Biochemist: The target is a DUF1433 domain-containing protein, and the binder is a 77-residue minibinder.
Target sequence: MKESEKQALFQEAEAKAVKYFKDKYEMNVVITSKELLPEMALDSIAMEGHVVDQEDQEFTISYDYNDKKIKNFGMSPAIKAAIIEKGHDPFAK
Starting binder sequence: SIEDLIKVQMKRFFGADEVKIKLLEKDEKAGIEIFLVQDENGNLYIAKVIILGDKIYIIITDLANGPEAPIVVLPRN

Here is the predicted structure of the unmutated complex.
Amino acid sequence: MKESEKQALFQEAEAKAVKYFKDKYEMNVVITSKELLPEMALDSIAMEGHVVDQEDQEFTISYDYNDKKIKNFGMSPAIKAAIIEKGHDPFAK
Amino acid sequence: SIEDLIKVQMKRFFGADEVKIKLLEKDEKAGIEIFLVQDENGNLYIAKVIILGDKIYIIITDLANGPEAPIVVLPRN
């Protein structure tokens, strides 16, 4: 994969992740890392982040660039509590 | 150690303070290790670890079909 293609996928993945949290949980998030997974694992970009100004409200999320879908959620207890406090269900599919 | 890394992620995403970890499978050539993980409440998880280059990839699946399946990328050193 060319470096330019990788960077384009990273931008797409970040935009999808930010939109996901905004749309589903009304949360503004910051993506702090992006990694292209090896193909033997998954055709995905693994991301880490947290809610803006709330570093303990951290999460992991991945973007499958073949399916164009956000997947593989990992949520800290702090972000789960914040989602529940907003009246949302962090355990819903 | 790999087990210590798994323990950190179990606390980070599942709130598990103590875990029992058992190696189920190790493929040294592929750099893949698979672990059975049990938390203090008896919940079971599979941790798939891929060691490739300067990175370690950990995928944790809740065997009770919980909604979370975190993927974590860590430096090898």
Structural biologist: Everything we discuss, structures and outcomes alike, is computed; none of it has been measured in an assay. The reference is always the best design so far, beginning with this one.

Biochemist: So if I introduce K55G/E68Y/V72H, does binding go down?
Structural biologist: Yes, it is predicted to drop a long way, so the reference stays. In the reference, the binder's Lys55, on strand 4, forms a salt bridge with target Glu35. Its loop residue Glu68 pairs with target Lys80, lies against Phe73 and hydrogen-bonds to the backbone of Met75. Val72, on strand 5, only grazes Glu48 and Thr60. The variant has no reliable modelled pose, so its new contacts can't be read. Glycine has no side chain to replace the lysine's charge, which may contribute, but the three edits can't be separated.

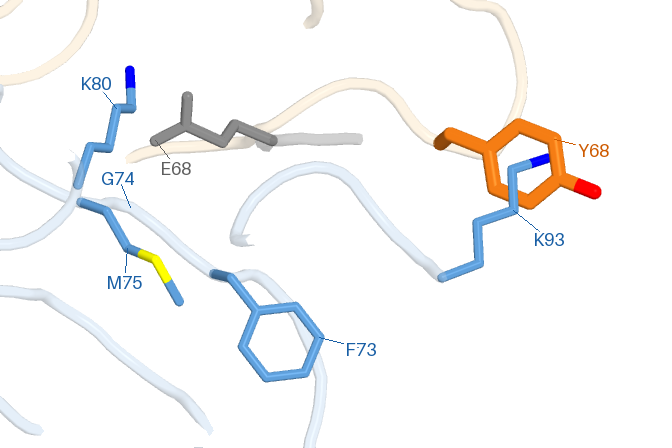
E68Y laid onto the earlier design's pose, with the old side chain in gray, the new one in orange and target residues Phe73, Gly74, Met75, Lys80 and Lys93 in blue. In every panel, a dashed line is a polar contact in that particular model; the discussion ignores those that don't recur across predictions.

Biochemist: What's the verdict on L52D/K55N/E68N?
Structural biologist: Favourable: predicted binding improves, and this variant becomes the reference. On strand 3, Asp52 still rests against target Pro38, as Leu52 did. Asn55 only brushes Glu35, so that salt bridge is gone. Asn68 gives up the one with Lys80 but keeps its side-chain hydrogen bond to the backbone of Met75. Elsewhere, the backbone of the binder's Ile71 gains a hydrogen bond to Thr60, while the backbones of Phe13 and Ala69 lose theirs to Lys80 and Asn72. That tally doesn't explain the gain, and no single edit can claim it.

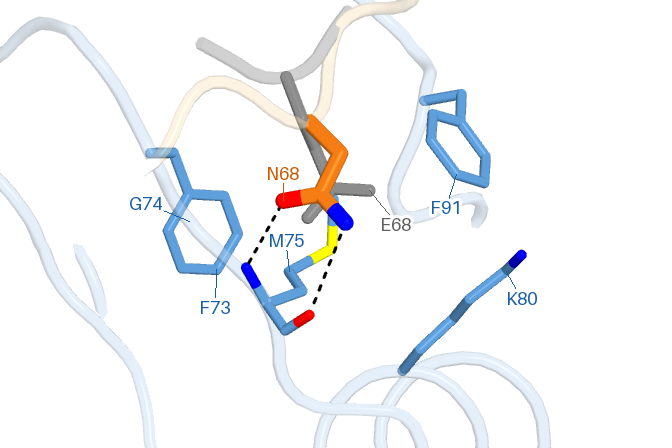
E68N, with target residues Phe73, Gly74, Met75, Lys80 and Phe91.

Biochemist: Quick question: does F13D/G15A/I50R make the binder bind the target better?
Structural biologist: No, it is predicted to bind far worse, and the reference stays. Phe13, on helix 1, sits against target Phe59, Thr60, Gly74 and Met75. Ile50, on strand 3, covers Met40 and Ala41, and Gly15 hardly meets Pro77. The model offers no trustworthy pose for the variant. A likely reason is that two greasy side chains become charged where the target surface is largely nonpolar, though G15A came along too.

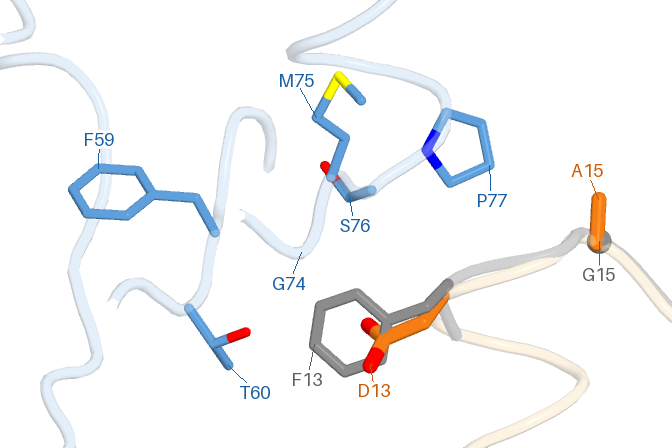
F13D and G15A laid onto the earlier design's pose, with target residues Phe59, Thr60, Gly74, Met75, Ser76 and Pro77.

Biochemist: Can I order Y57F/I59F without worrying about losing binding?
Structural biologist: Yes, binding should hold about steady by prediction, so the reference is unchanged. Both residues are on strand 4. Phe57 keeps Tyr57's contacts with target Leu37 and Pro38 and adds Glu35. Phe59 reaches Leu37, where Ile59 only skimmed Ala41. In exchange, three binder residues lose packing: Ile50 on Ala41, Pro67 on Phe91 and Asn68 on Met75. Those gains and losses may roughly cancel. The tyrosine's hydroxyl doesn't appear essential here.

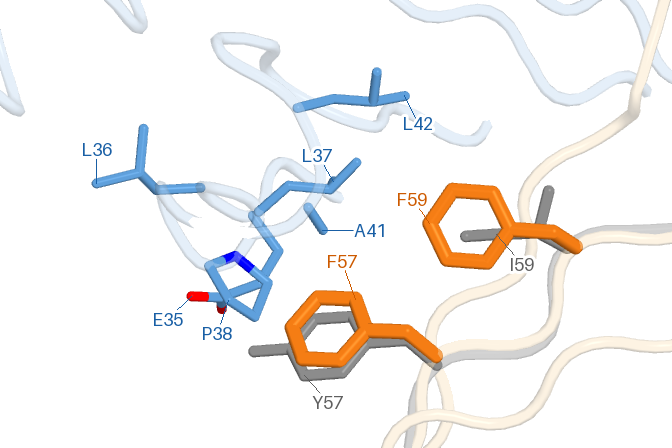
Y57F and I59F, with target residues Glu35, Leu36, Leu37, Pro38, Ala41 and Leu42.

Biochemist: Gain, loss or no change from F13S/D52I?
Structural biologist: Loss, and a large one in the predictions; the reference stays. Phe13 fills the area around target Phe59, Thr60, Gly74 and Met75, while Asp52 lies against Pro38. No dependable pose comes back for the variant. Serine is small and polar, so it probably can't replace the phenylalanine's broad greasy contact. D52I may matter as well.

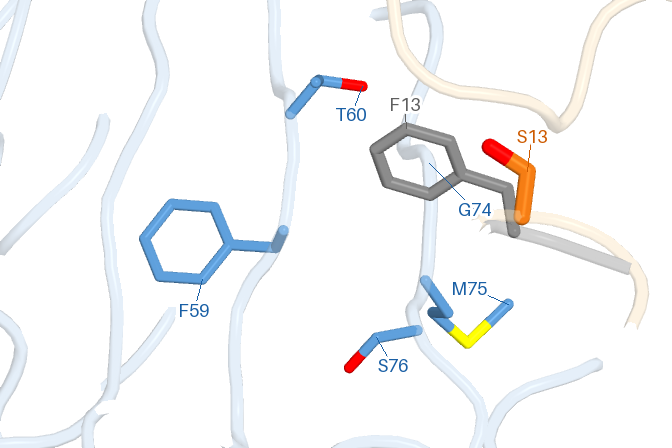
F13S laid onto the earlier design's pose, with target residues Phe59, Thr60, Gly74, Met75 and Ser76.

Biochemist: If I32L/I50Q/V73A went into the binder, would the complex with the target be more or less stable?
Structural biologist: Much less stable, according to the predictions, and the reference stays. Ile32, on strand 2, and Ile50 both press on target Met40, and Ile50 also covers Ala41. Val73, on strand 5, lies along Glu35. The variant's pose is too uncertain to interpret. I50Q puts a polar group against nonpolar neighbours, and V73A shortens a contact; either could hurt, but the variant doesn't say which does.

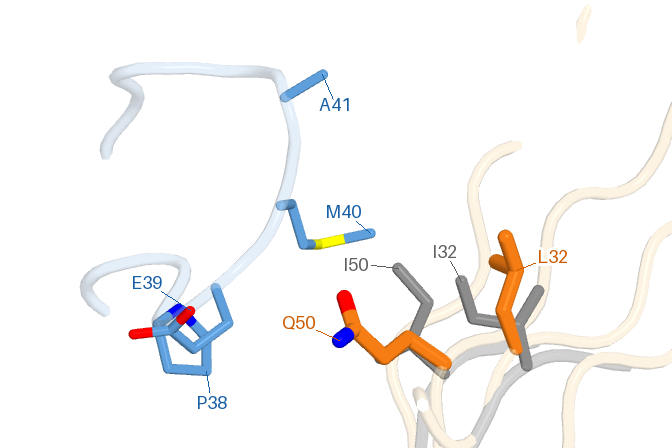
I50Q and I32L, with target residues Pro38, Glu39, Met40 and Ala41.

Biochemist: So if I introduce A30K/P70N/I71V, does binding go down?
Structural biologist: Yes, it drops in the predictions, and the reference stays. Lys30, in a loop, touches target Met40 as lightly as Ala30 did. On strand 5, Asn70 keeps Pro70's contact with Gly74 and adds a hydrogen bond to Thr60. Val71 still packs on Leu37 and Asn72, but its backbone no longer bonds to Thr60. Valine is also smaller than isoleucine, which may weaken the fit. The extra bond from Asn70 evidently isn't enough to rescue the trio.

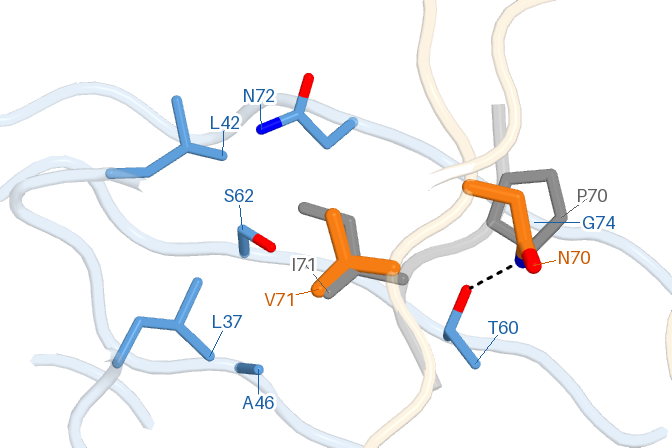
I71V and P70N, with target residues Leu37, Leu42, Ala46, Thr60, Ser62, Asn72 and Gly74.

Biochemist: What's the verdict on R12I/D52M?
Structural biologist: Unfavourable, with far weaker predicted binding; the reference stays. Arg12, on helix 1, makes salt bridges with target Glu48 and Glu58. Asp52 sits against Pro38. The variant yields no pose worth reading. Isoleucine carries no charge to answer two glutamates, which is a plausible cause, though D52M could share the blame.

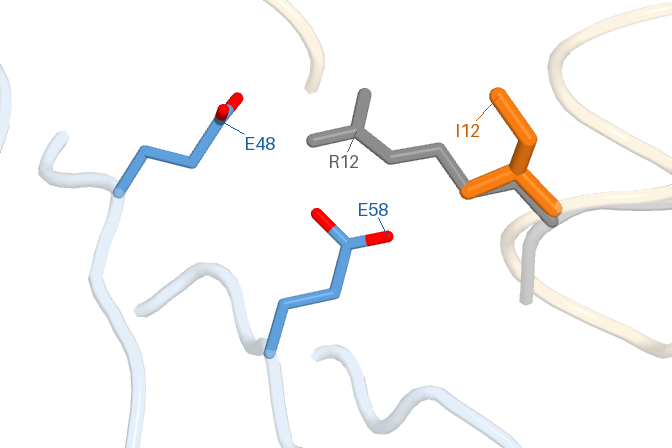
R12I laid onto the earlier design's pose, with target residues Glu48 and Glu58.

Biochemist: Quick question: does F13M/Y57F/V73E make the binder bind the target better?
Structural biologist: No, the prediction is much worse binding, and the reference stays. Phe13 contacts target Phe59, Thr60, Gly74 and Met75; Tyr57 contacts Leu37 and Pro38; Val73 contacts Glu35. Again, the bound arrangement can't be trusted. V73E would set one negative charge near another, a reasonable suspect. F13M swaps an aromatic ring for a flexible chain, so it isn't cleared either. Y57F looks less suspicious, having been part of a neutral variant.

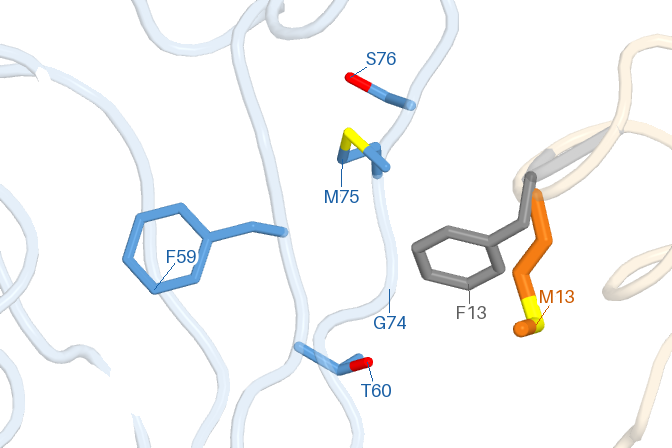
F13M laid onto the earlier design's pose, with target residues Phe59, Thr60, Gly74, Met75 and Ser76.

Biochemist: Can I order I21L/E40K/N68D without worrying about losing binding?
Structural biologist: No, binding likely drops, so the reference stays. Positions 21 and 40 have no lasting target contact before or after. At 68, the asparagine's side-chain hydrogen bond to the backbone of target Met75 gives way to one from aspartate to the backbone of Asn72, plus packing on Phe73. The backbone pairing between the binder's Ala69 and Phe73 is also lost. The added negative charge may suit this stretch less well than a neutral amide.

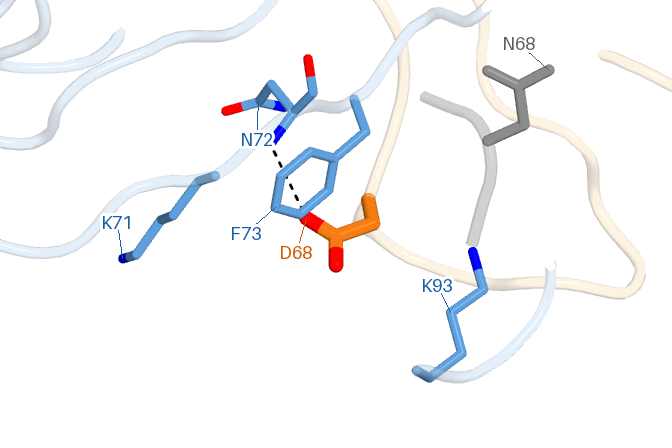
N68D, with the old binder laid onto the new pose and target residues Lys71, Asn72, Phe73 and Lys93.

Biochemist: Gain, loss or no change from R12L/A69G?
Structural biologist: Loss, by prediction; the reference stays. Leu12 gives up both salt bridges, to target Glu48 and Glu58, and leans on Ser76 instead. Gly69, on strand 5, trades Ala69's backbone pairing with Phe73 for a backbone hydrogen bond to Asn72. The missing positive charge is the likeliest reason, but A69G may add to the loss.

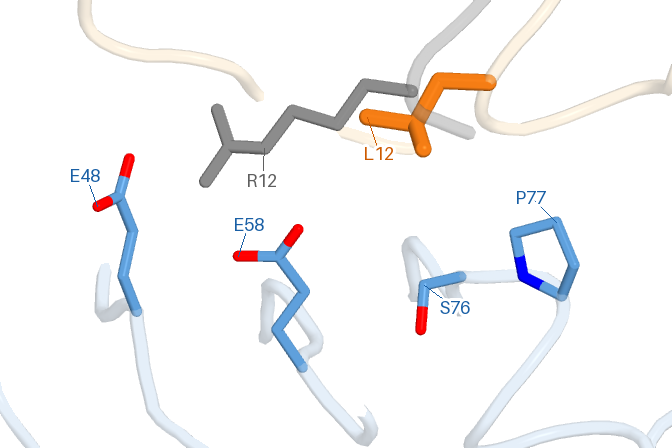
R12L, with target residues Glu48, Glu58, Ser76 and Pro77.

Biochemist: If E18D/N55K/P70A went into the binder, would the complex with the target be more or less stable?
Structural biologist: More stable, the predictions say, and this variant becomes the reference. Lys55 restores the salt bridge with target Glu35, which Asn55 only brushed. Ala70 touches Thr60, Phe73 and Gly74 lightly, where Pro70 packed on Gly74. Position 18, in a loop, has no steady target contact either way. Asn68 now hydrogen-bonds through its side chain to the backbone of Phe73 rather than Met75. The regained charge pair probably helps, but the edits aren't isolated.

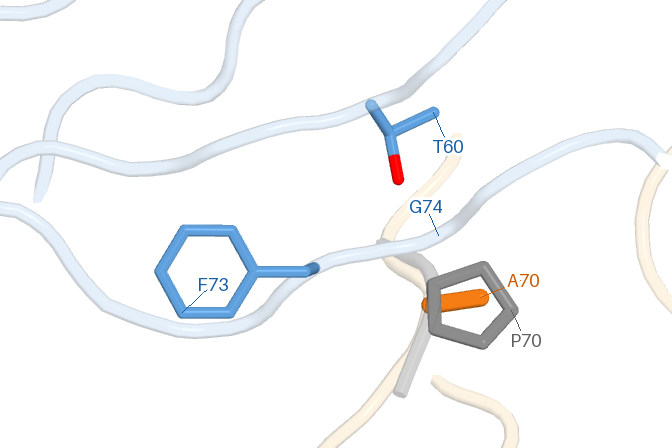
P70A, with target residues Thr60, Phe73 and Gly74.

Biochemist: So if I introduce D62N/P67M, does binding go down?
Structural biologist: No, it goes up in the predictions, and this variant becomes the reference. Loop residue Pro67 hardly meets target Asn72. Met67 packs on Lys93, and its backbone pairs with that of Phe73. Next door, Ala69 gains backbone pairings with Phe73 and Gly74. Position 62, on strand 4, has no steady target contact before or after. Proline's backbone has no N–H to offer a hydrogen bond, so replacing it may ease this pairing.

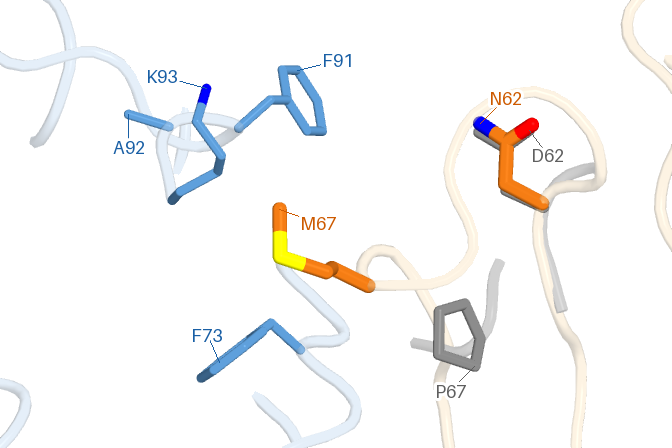
P67M and D62N, with the old binder laid onto the new pose and target residues Phe73, Phe91, Ala92 and Lys93.

Biochemist: What's the verdict on F14Y/I51R?
Structural biologist: Unfavourable, with far weaker predicted binding; the reference stays. Phe14, on helix 1, only grazes target Met75, and Tyr14 loses even that. Position 51, on strand 3, has no steady target contact with either residue. Met67 loses its backbone pairing with Phe73, yet Arg12 and Asn68 gain packing. The contacts don't account for so large a drop. Putting a charge in place of greasy Ile51 might disturb the binder itself, but that remains a guess.

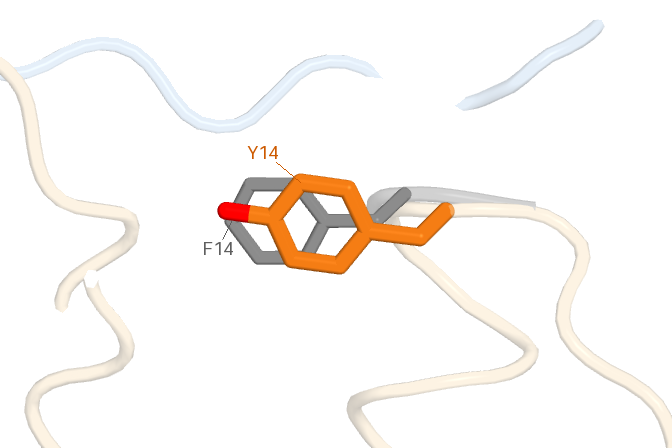
F14Y, with no target residue close enough to be drawn.

Biochemist: Quick question: does A30K/Q38K/R76Q make the binder bind the target better?
Structural biologist: No, it is predicted to bind far worse, and the reference stays. Ala30 barely meets target Met40, and Lys30 loses that touch. Positions 38 and 76 have no steady target contact before or after. Met67 again loses its backbone pairing with Phe73, while the backbone of Ala70 gains a hydrogen bond to Thr60. These shifts don't explain the size of the loss.

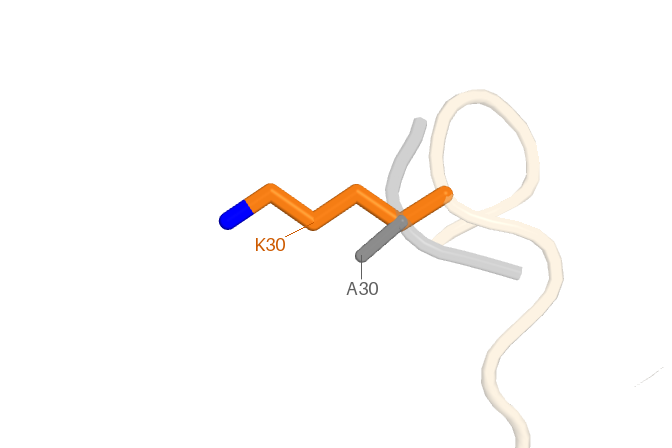
A30K, with no target residue close enough to be drawn.

Biochemist: Can I order V8K/E25K without worrying about losing binding?
Structural biologist: Yes, binding should hold about steady by prediction, and the reference stays. Val8, on helix 1, and Glu25, on strand 1, have no steady target contact, and neither do the lysines. Asp52 gains packing on target Met40, while Ile71 loses its backbone hydrogen bond to Thr60. With both edits away from the interface, a small effect is unsurprising.

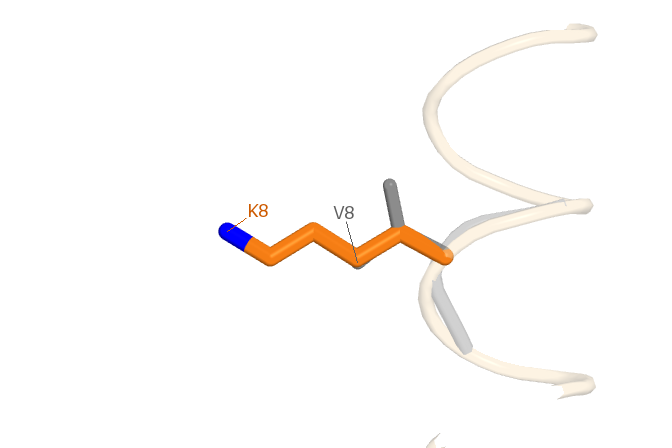
V8K, with no target residue close enough to be drawn.

Biochemist: Which design comes out on top?
Structural biologist: The D62N/P67M variant, which also carries the earlier gains. It is predicted to bind far better than the starting design. Relative to the start, it has E18D, L52D, D62N, P67M, E68N and P70A; position 55 is back to lysine.
Final binder sequence: SIEDLIKVQMKRFFGADDVKIKLLEKDEKAGIEIFLVQDENGNLYIAKVIIDGDKIYIIITNLANGMNAAIVVLPRN

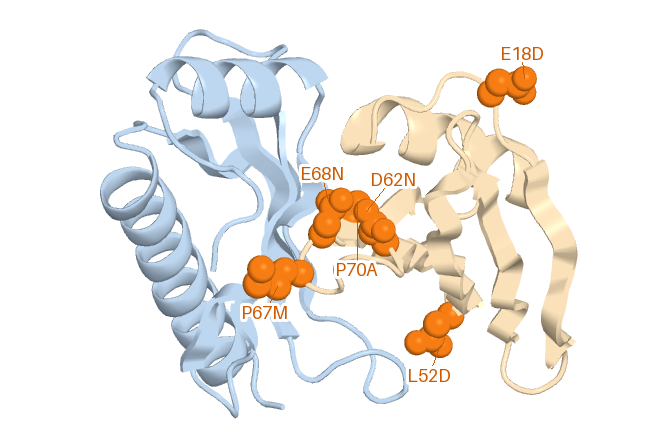
The whole final complex, with the target in pale blue, the binder in pale orange and the side chains that differ from the start as orange spheres.

Biochemist: What does this target want from a binder?
Structural biologist: The predictions favor matching its acidic spots with positive charge: Arg12 facing target Glu48 and Glu58, and Lys55 facing Glu35. Both arginine replacements come with losses. Lysine 55 is less strict, since K55N sits within an improved variant.

They also favor a large aromatic at 13, against target Phe59, Thr60 and Gly74; aspartate, serine and methionine all appear in large losses. Greasy side chains at 32 and 50 suit Met40, and polar or charged replacements at 50 look risky. Keep valine at 73, beside Glu35, and an aromatic at 57, where phenylalanine seems tolerable.

Along target residues 72 to 74, backbone pairing from Met67 and Ala69 matters, with a neutral asparagine at 68. Tyrosine and aspartate there both appear in losing variants. At 70, alanine belongs to a gain and asparagine to a loss.

Almost every edit here travels with others, so these are leanings, not proofs. Nor is a residue without target contact automatically free to change: F14Y/I51R and A30K/Q38K/R76Q are both predicted to cost a lot.